Mutating a nanobody against a bacterial ribosome-associated protein

The target was a small ribosome-associated protein from Pseudomonadota, or possibly one domain of it.

Target sequence: MQEFEVELSNEFIELHNLLKITNVASSGGQGKQIVASGDVQVDGHQELRKACKIRAGQIVQVGESVLIRVVAAAE

The site lay along the target's N-terminal strand, where glutamates alternate with hydrophobic residues, and took in the end of a neighbouring helix and part of the C-terminal tail. The binder was a nanobody of 124 residues.

Starting design: QVQLQESGGGLEQAGDSLRLSCAASGLTFSRYAMGWFRQAPGKEREFVAYIRARSGNTYYTNSVKGRFTISRDNAKNTVYLQMNSLKPEDTAVYYCARAQQPGVVPLTGTNYYWGQGTQVTVSS

Co-folded model of the target and the binder:
């Protein structure tokens, strides 16, 4: 399983972009396709909204292959 | 383009200490998380430790917690790995790594730029 910690520069990041910056998706478009396929969970619940706002403290899981912890900027 | 150069590897006895250094090139070193990975013979490259850019927050794989310490000096573009209480299972090529994206810390061997590696050998 690939694991990531992602530090936000803003209040939130949209789900499809989170998949892009971690290279889970090669593009924003692929990120949207991955979300639409139903493989993505946010805090343990399936999320189908491609532009769902992900905030610090949330956990995103893609199938059984990827786990992303989103954290607040410390600086 | 980022370039990473490890140094400090060598042959040690179990229980000894060793400090690795990694000099990084590039203008934005301070914006990126830095890490150490290792690859033992016949095994995949595995995560050892990371240190975040500004906060300095650290994270360690379980097998090295309490024995290894990662640190960074942003003024010198250098990251360090202090390895105490070395064990034979710590024998590996150790790779310095810089995260490819600001704010992203991969905990696996993806999305990093890599150094050439430095050999650490611990005899029983």
């Amino acid at each position: 399983m690939q694991e990531f910690e992602v530090e936000l520069s803003n209040e939130f990041i949209e789900l499809h972009n989170l998949l892009k910056i971690t290279n889970v998706a090669s593009s924003g478009g692929q990120g949207k396709q991955i979300v639409a396929s139903g493989d993505v969970q946010v805090d343990g619940h399936q999320e189908l909204r491609k532009a769902c706002k992900i905030r610090a403290g949330q956990i995103v899981q893609v199938g059984e292959s990827v786990l992303i912890r989103v954290v607040a900027a410390a600086e | 383009q980022v370039q990473l150069q490890e140094s400090g590897g060598g042959l040690e006895q179990a229980g000894d200490s060793l400090r690795l250094s990694c000099a990084a090139s590039g203008l934005t070193f301070s914006r990126y998380a830095m890490g150490w990975f290792r690859q033992a013979p016949g095994k995949e490259r595995e995560f050892v430790a990371y240190i975040r850019a500004r906060s300095g927050n650290t994270y360690y794989t379980n097998s090295v917690k309490g024995r290894f310490t990662i640190s960074r000096d942003n003024a010198k573009n250098t990251v360090y790995l202090q390895m105490n209480s070395l064990k034979p299972e710590d024998t590996a090529v150790y790779y310095c790594a810089r995260a490819q994206q600001p704010g992203v810390v991969p905990l696996t061997g993806t999305n990093y730029y890599w150094g050439q590696g430095t050999q650490v050998t611990v005899s029983s």

Every structure and every verdict on binding here came from computation rather than experiment. Residues are numbered sequentially along each chain, without an antibody numbering scheme.

In the starting model, the binder's CDR3 ran alongside the target strand as in an antiparallel sheet, with G103, V105 and L107 making backbone hydrogen bonds to target E7, E5 and E3 respectively. Binder V104 lay against target V6 and I21, P106 against target F4, and T108 against target Q2, while N111 reached target T22 and N23. From CDR2, Y50 and R52 engaged target E5, and S55 rested on target A74. Each step was made on the best design so far and compared with it.

The first step was P106W, in CDR3, and the variant's predicted affinity decreased sharply. The proline had rested on target F4, and with tryptophan there the binder could no longer be placed on the target with confidence. Proline is compact and restrains the backbone, so the much larger indole probably crowded F4, altered the shape of the loop, or both. Proline was kept.

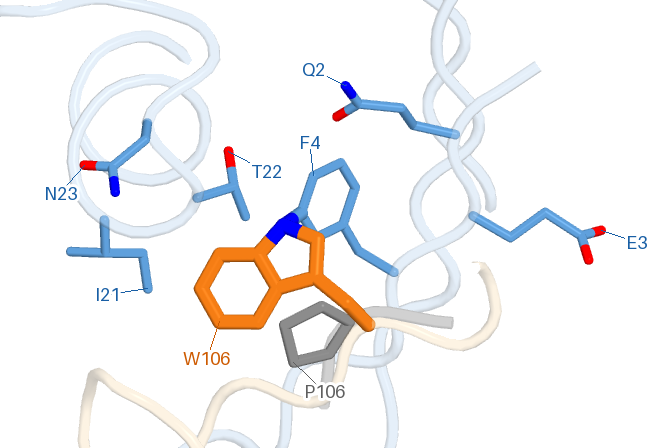
Binder mutation P106W, with the old side chain in gray, the new one in orange, and target residues including F4, I21 and T22 in blue. Only one of the repeated predictions is pictured each time, with dashes for its possible hydrogen bonds; the description keeps to bonds found in a majority of the models.

G103N against the starting design was a tie in predicted binding. Asparagine kept the backbone hydrogen bond that glycine had made to target E7. Elsewhere, binder R52 gained a hydrogen bond to the backbone of target E5, while binder N111 lost its contacts with target N23. There seemed to be room for a side chain at 103, but this one brought no net benefit and was not kept.

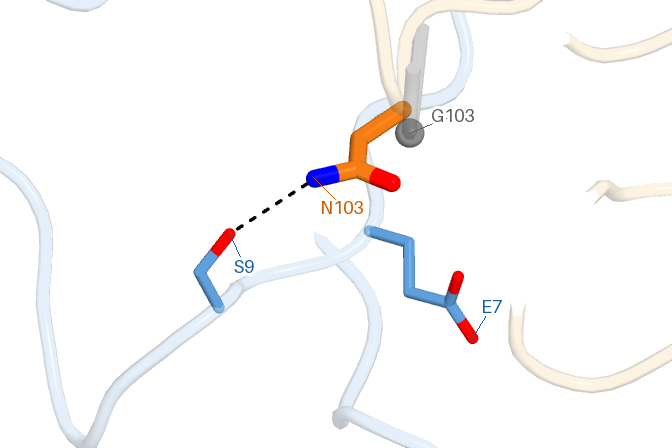
Binder mutation G103N beside target E7 and S9.

Bearing G103S, the binder was predicted to bind with about the same strength. Serine preserved the backbone pairing with target E7, added a hydrogen bond to that residue's backbone and lay against it. As with asparagine, binder R52 gained a bond to the backbone of target E5 and binder N111 let go of target N23. Gains and losses may have cancelled, and the starting design stood.

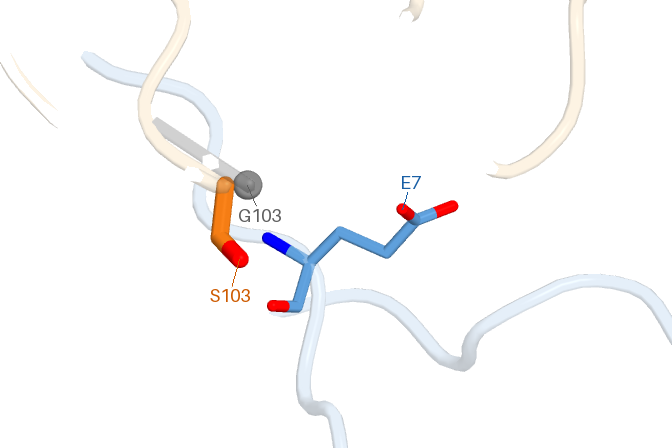
Binder mutation G103S next to target E7.

As a result of R52N, in CDR2, computed affinity was neither gained nor lost. The arginine's salt bridge to target E5 gave way to hydrogen bonds with E5 and E7 and packing against E7. Nearby, binder R54 settled against target S9 and binder S55 hydrogen-bonded to target E7. Neutral polar contacts could apparently stand in for the charge pair, but the mutation was not carried forward.

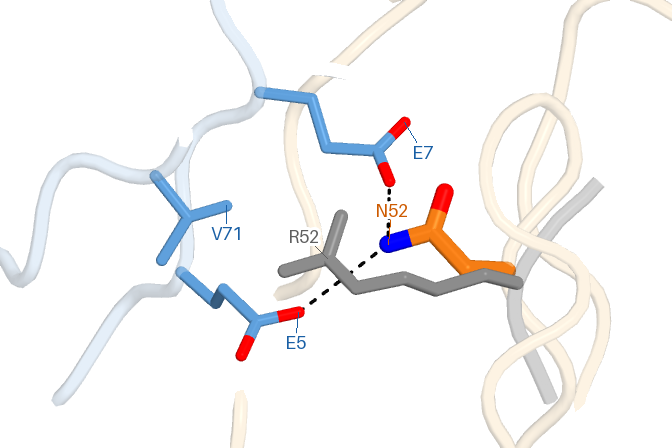
Binder mutation R52N with target E5, E7 and V71.

Introducing R54H, also in CDR2, kept the predicted affinity about where it was. The arginine had no consistent contact with the target in this design, and histidine only grazed target E7, A73 and A74. With so little interaction on either side of the exchange, there was presumably little to win or lose. Arginine stayed.

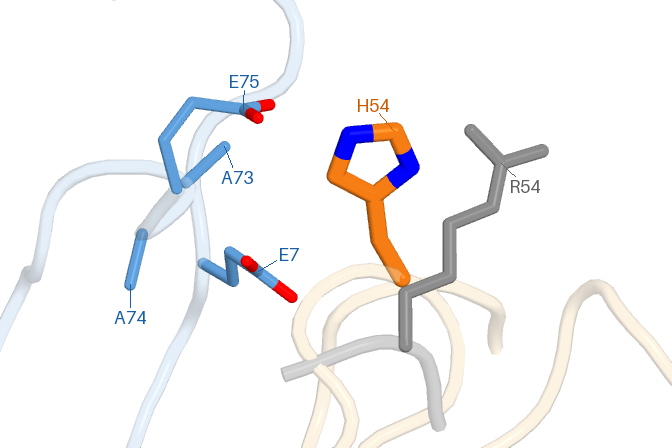
Binder mutation R54H near target E7, A73 and A74.

Judged against the starting design, the L107I/T108L variant's modelled hold on the target was far looser. In CDR3, L107 had paired its backbone with target E3 and leaned on that residue, and T108 had lain against target Q2. The variant gave no reliable bound arrangement. Branching closer to the backbone at 107, or a larger side chain without a hydroxyl at 108, might have disturbed this end of the pairing, but the step could not separate the two. Neither was kept.

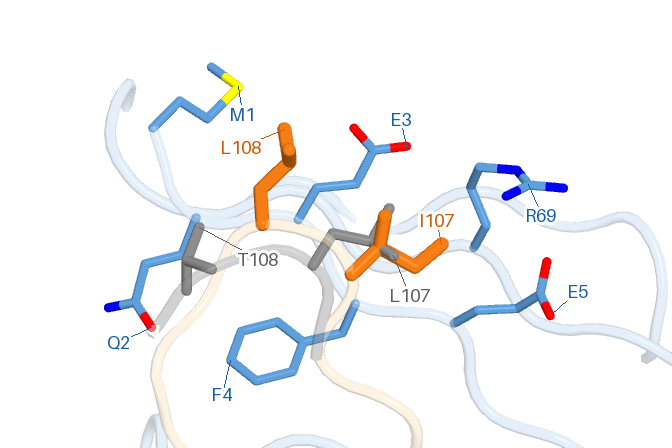
Binder mutations L107I/T108L with target M1 through E5 and R69.

With T108I alone, predicted affinity decreased sharply. Where threonine had sat against target Q2, there was now no trustworthy complex to inspect. Isoleucine retains threonine's beta branching but is larger and has no hydroxyl, which suggested that the position needed something small or polar. A change at 108 might therefore have accounted for the previous result too, leaving the effect of L107I unknown. Threonine stayed.

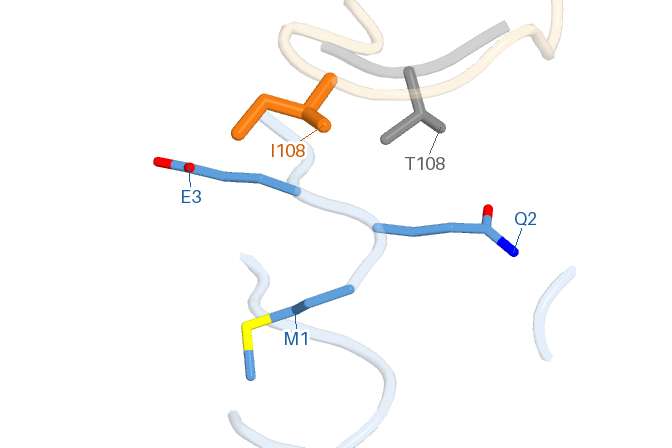
Binder mutation T108I beside target M1, Q2 and E3.

Between T110M and the starting design, the predicted advantage went to the starting design. This CDR3 threonine had only brushed target Q2 and F4, yet with methionine the binder's placement became uncertain. Such light contacts did not explain the loss, though a long side chain may have fitted poorly in this part of the loop.

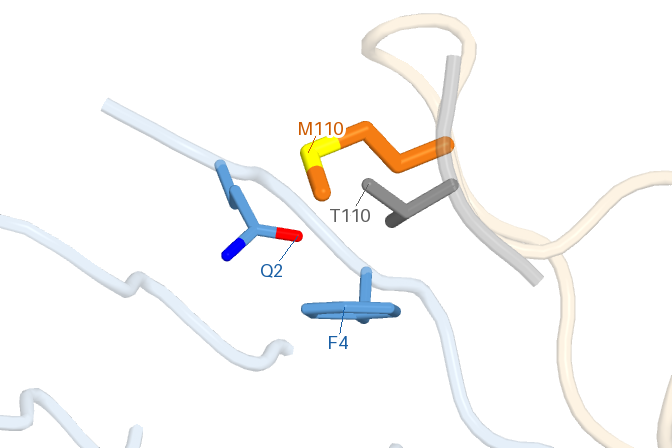
Binder mutation T110M near target Q2 and F4.

Bearing N111R, the binder was expected to bind less strongly. The asparagine had hydrogen-bonded to the backbone of target T22, at the end of the helix, and had both bonded to and rested on target N23. The arginine variant had no dependable binding geometry. A short amide probably suited a distance that arginine overshot, and the starting design remained the best so far.

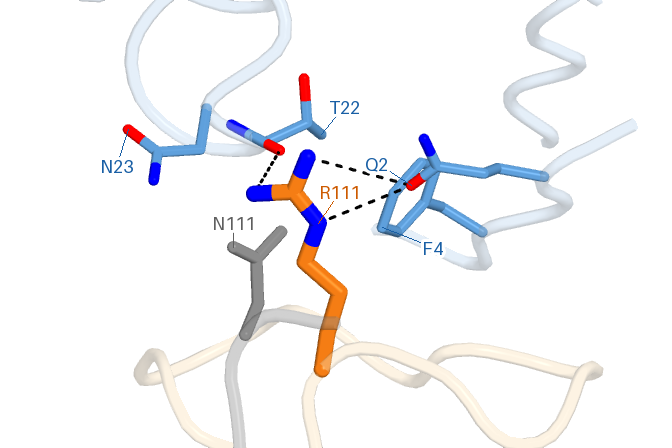
Binder mutation N111R with target Q2, F4, T22 and N23.

As a result of Y50A/Y59N, at the two ends of CDR2, a great deal of predicted affinity was gained. Alanine gave up the hydrogen bond from Y50 to target E5, while N59 formed one to E5 from a position that had made no consistent contact. The backbones of binder R54 and S55 now bonded to target E7, and R54 also lay against it, although binder V104 lost touch with target V6. Removing two bulky rings may have let CDR2 settle closer to the glutamates, but neither mutation was tested alone. Both were carried forward in the new best design so far.

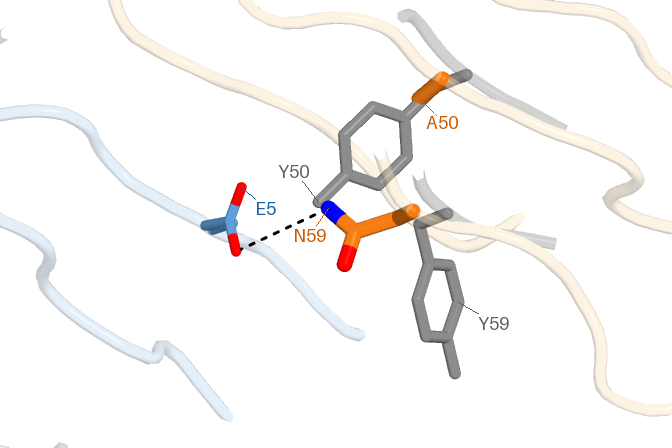
Binder mutations Y50A/Y59N around target E5.

Introducing G103D into that design lowered its predicted affinity. The backbone bond to target E7 survived, but the aspartate put a negative charge close to that glutamate, and binder R54 no longer rested on E7. Repulsion was the likely cause, since the similarly shaped but neutral asparagine had been tolerated, albeit in the starting design. The mutation was dropped.

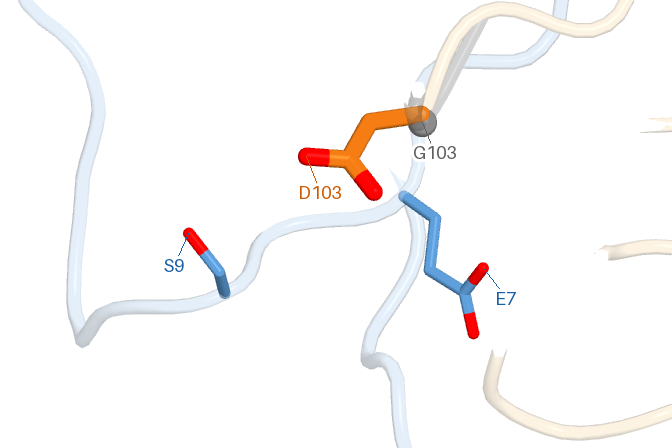
Binder mutation G103D beside target E7 and S9.

Judged against the best design so far, the G103Y variant's modelled hold was firmer. Tyrosine made the same backbone bond to target E7 as glycine, and the differences lay elsewhere. The backbone of binder A53 bonded to target E7, binder V104 regained target V6, and binder L107 came against target E5, while binder S55 left target A74. The ring had no clear contact of its own, so it may have helped by shaping the loops, although the contacts did not show how. G103Y was kept alongside Y50A/Y59N.

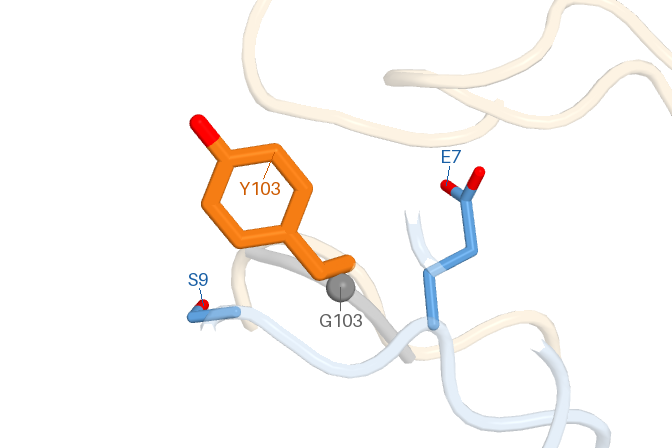
Binder mutation G103Y beside target E7 and S9.

The R52K variant's predicted affinity decreased. In the best design so far, R52 formed a salt bridge with target E5 and lay against target E7 and V71. Lysine kept the salt bridge and touched E5 and E7, but no longer V71. Positive charge alone was evidently not enough, and the way a long side chain fitted this space perhaps mattered more. Lysine was not adopted.

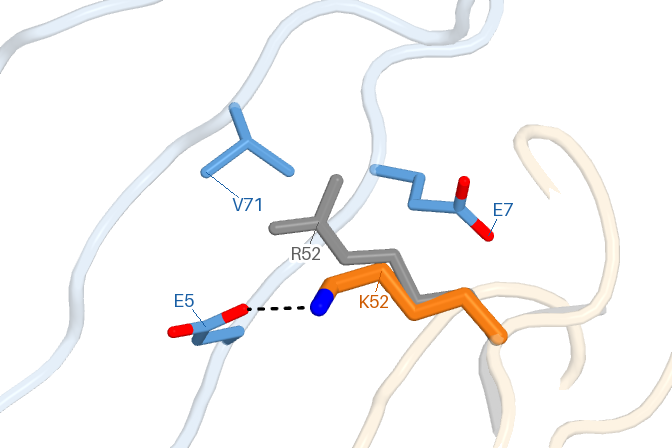
Binder mutation R52K with target E5, E7 and V71.

R54L against the best design so far was a tie in computed binding. Leucine did what arginine had done, bonding to target E7 through its backbone and resting on target E7 and A73. The position seemed to contribute through its main chain and aliphatic bulk, with little need for charge, which agreed with the earlier tolerance of histidine. Arginine was retained.

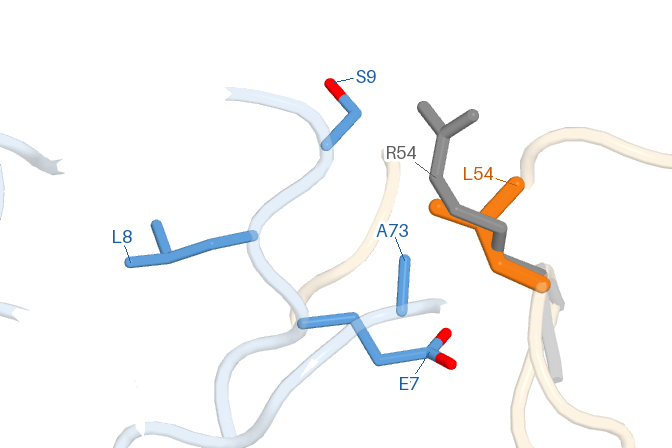
Binder mutation R54L near target E7, L8, S9 and A73.

Bearing R52G, the binder was predicted to bind more strongly. Glycine surrendered the salt bridge to target E5 and the packing on E7 and V71, and merely grazed E7. Binder L107 also lost its contact with target E5. In exchange, binder R54 lay against target L8, hydrogen-bonded to its backbone, and made a backbone-to-backbone bond with target A74.

Glycine's small size or flexibility probably let CDR2 seat itself better. On that reading, lysine had kept much of arginine's bulk with a poorer fit, while asparagine, in the starting design, had made a roughly even trade. R52G joined the best design so far.

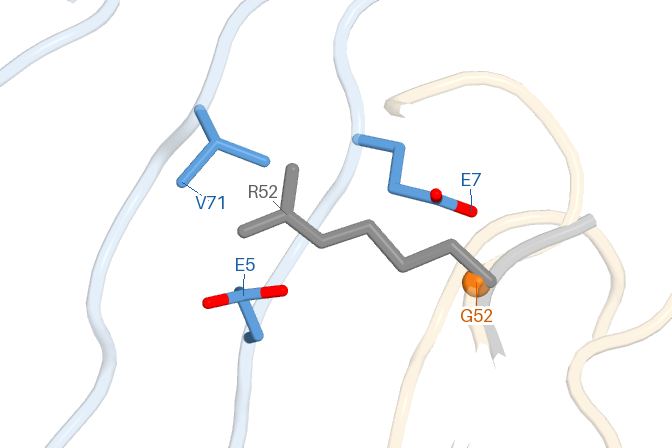
Binder mutation R52G with target E5, E7 and V71.

As a result of L107Y, in CDR3, much predicted affinity was lost. Tyrosine kept leucine's backbone bond and packing with target E3, and it added packing and a hydrogen bond to target E5. However, binder N59 lost its hydrogen bonds to target E5 and R69, and binder R54 lost its bond to target S9. The larger ring may have competed with N59 for E5 and displaced CDR2, so that a local gain came at a greater cost to the other loop. Leucine was kept.

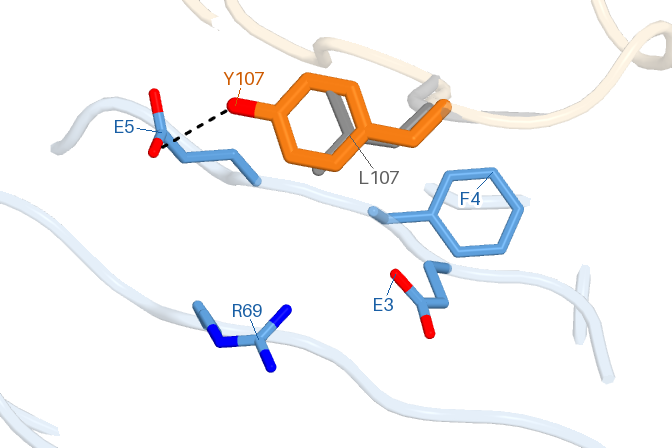
Binder mutation L107Y with target E3, F4, E5 and R69.

The best design overall carried Y50A/R52G/Y59N/G103Y. It was predicted to bind far better than the starting design, and its interface was modelled with confidence.

Final design: QVQLQESGGGLEQAGDSLRLSCAASGLTFSRYAMGWFRQAPGKEREFVAAIGARSGNTNYTNSVKGRFTISRDNAKNTVYLQMNSLKPEDTAVYYCARAQQPYVVPLTGTNYYWGQGTQVTVSS

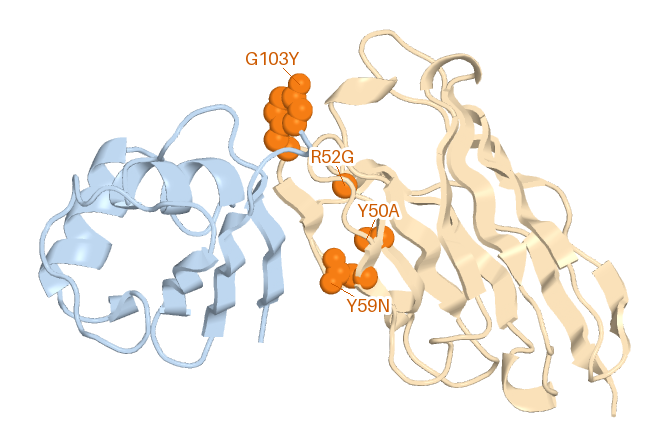
The whole final complex, with the target in pale blue, the binder in pale orange, and the side chains changed by Y50A/R52G/Y59N/G103Y as orange spheres.

Taken together, the predictions favored a binder whose CDR3 backbone at 103, 105 and 107 paired with target E7, E5 and E3, with compact hydrophobic residues, V104 and P106, covering target F4, V6 and I21. They favored leucine at binder 107, followed by short polar side chains at T108, T110 and N111, which in the final model hydrogen-bonded to the target's E3 backbone, Q2 and T22 backbone respectively. Binder 103 had room for a side chain, and tyrosine did best of those tried.

In CDR2, the predictions favored small residues at 50 and 52 and an asparagine at 59, with the changes at 50 and 59 supported only as a pair. In that arrangement the amides of binder N57 and N59 met target E5, and the binder backbone from 53 to 55 held target E7, so the acidic strand could be satisfied without a salt bridge from 52. Binder 54 tolerated other side chains, though none was tried after R52G extended its contacts. What the predictions argued against in the binder was a negative charge at 103, lysine at 52, large aromatics at 106 or 107, a larger hydrophobic residue at 108, and long side chains at 110 or 111.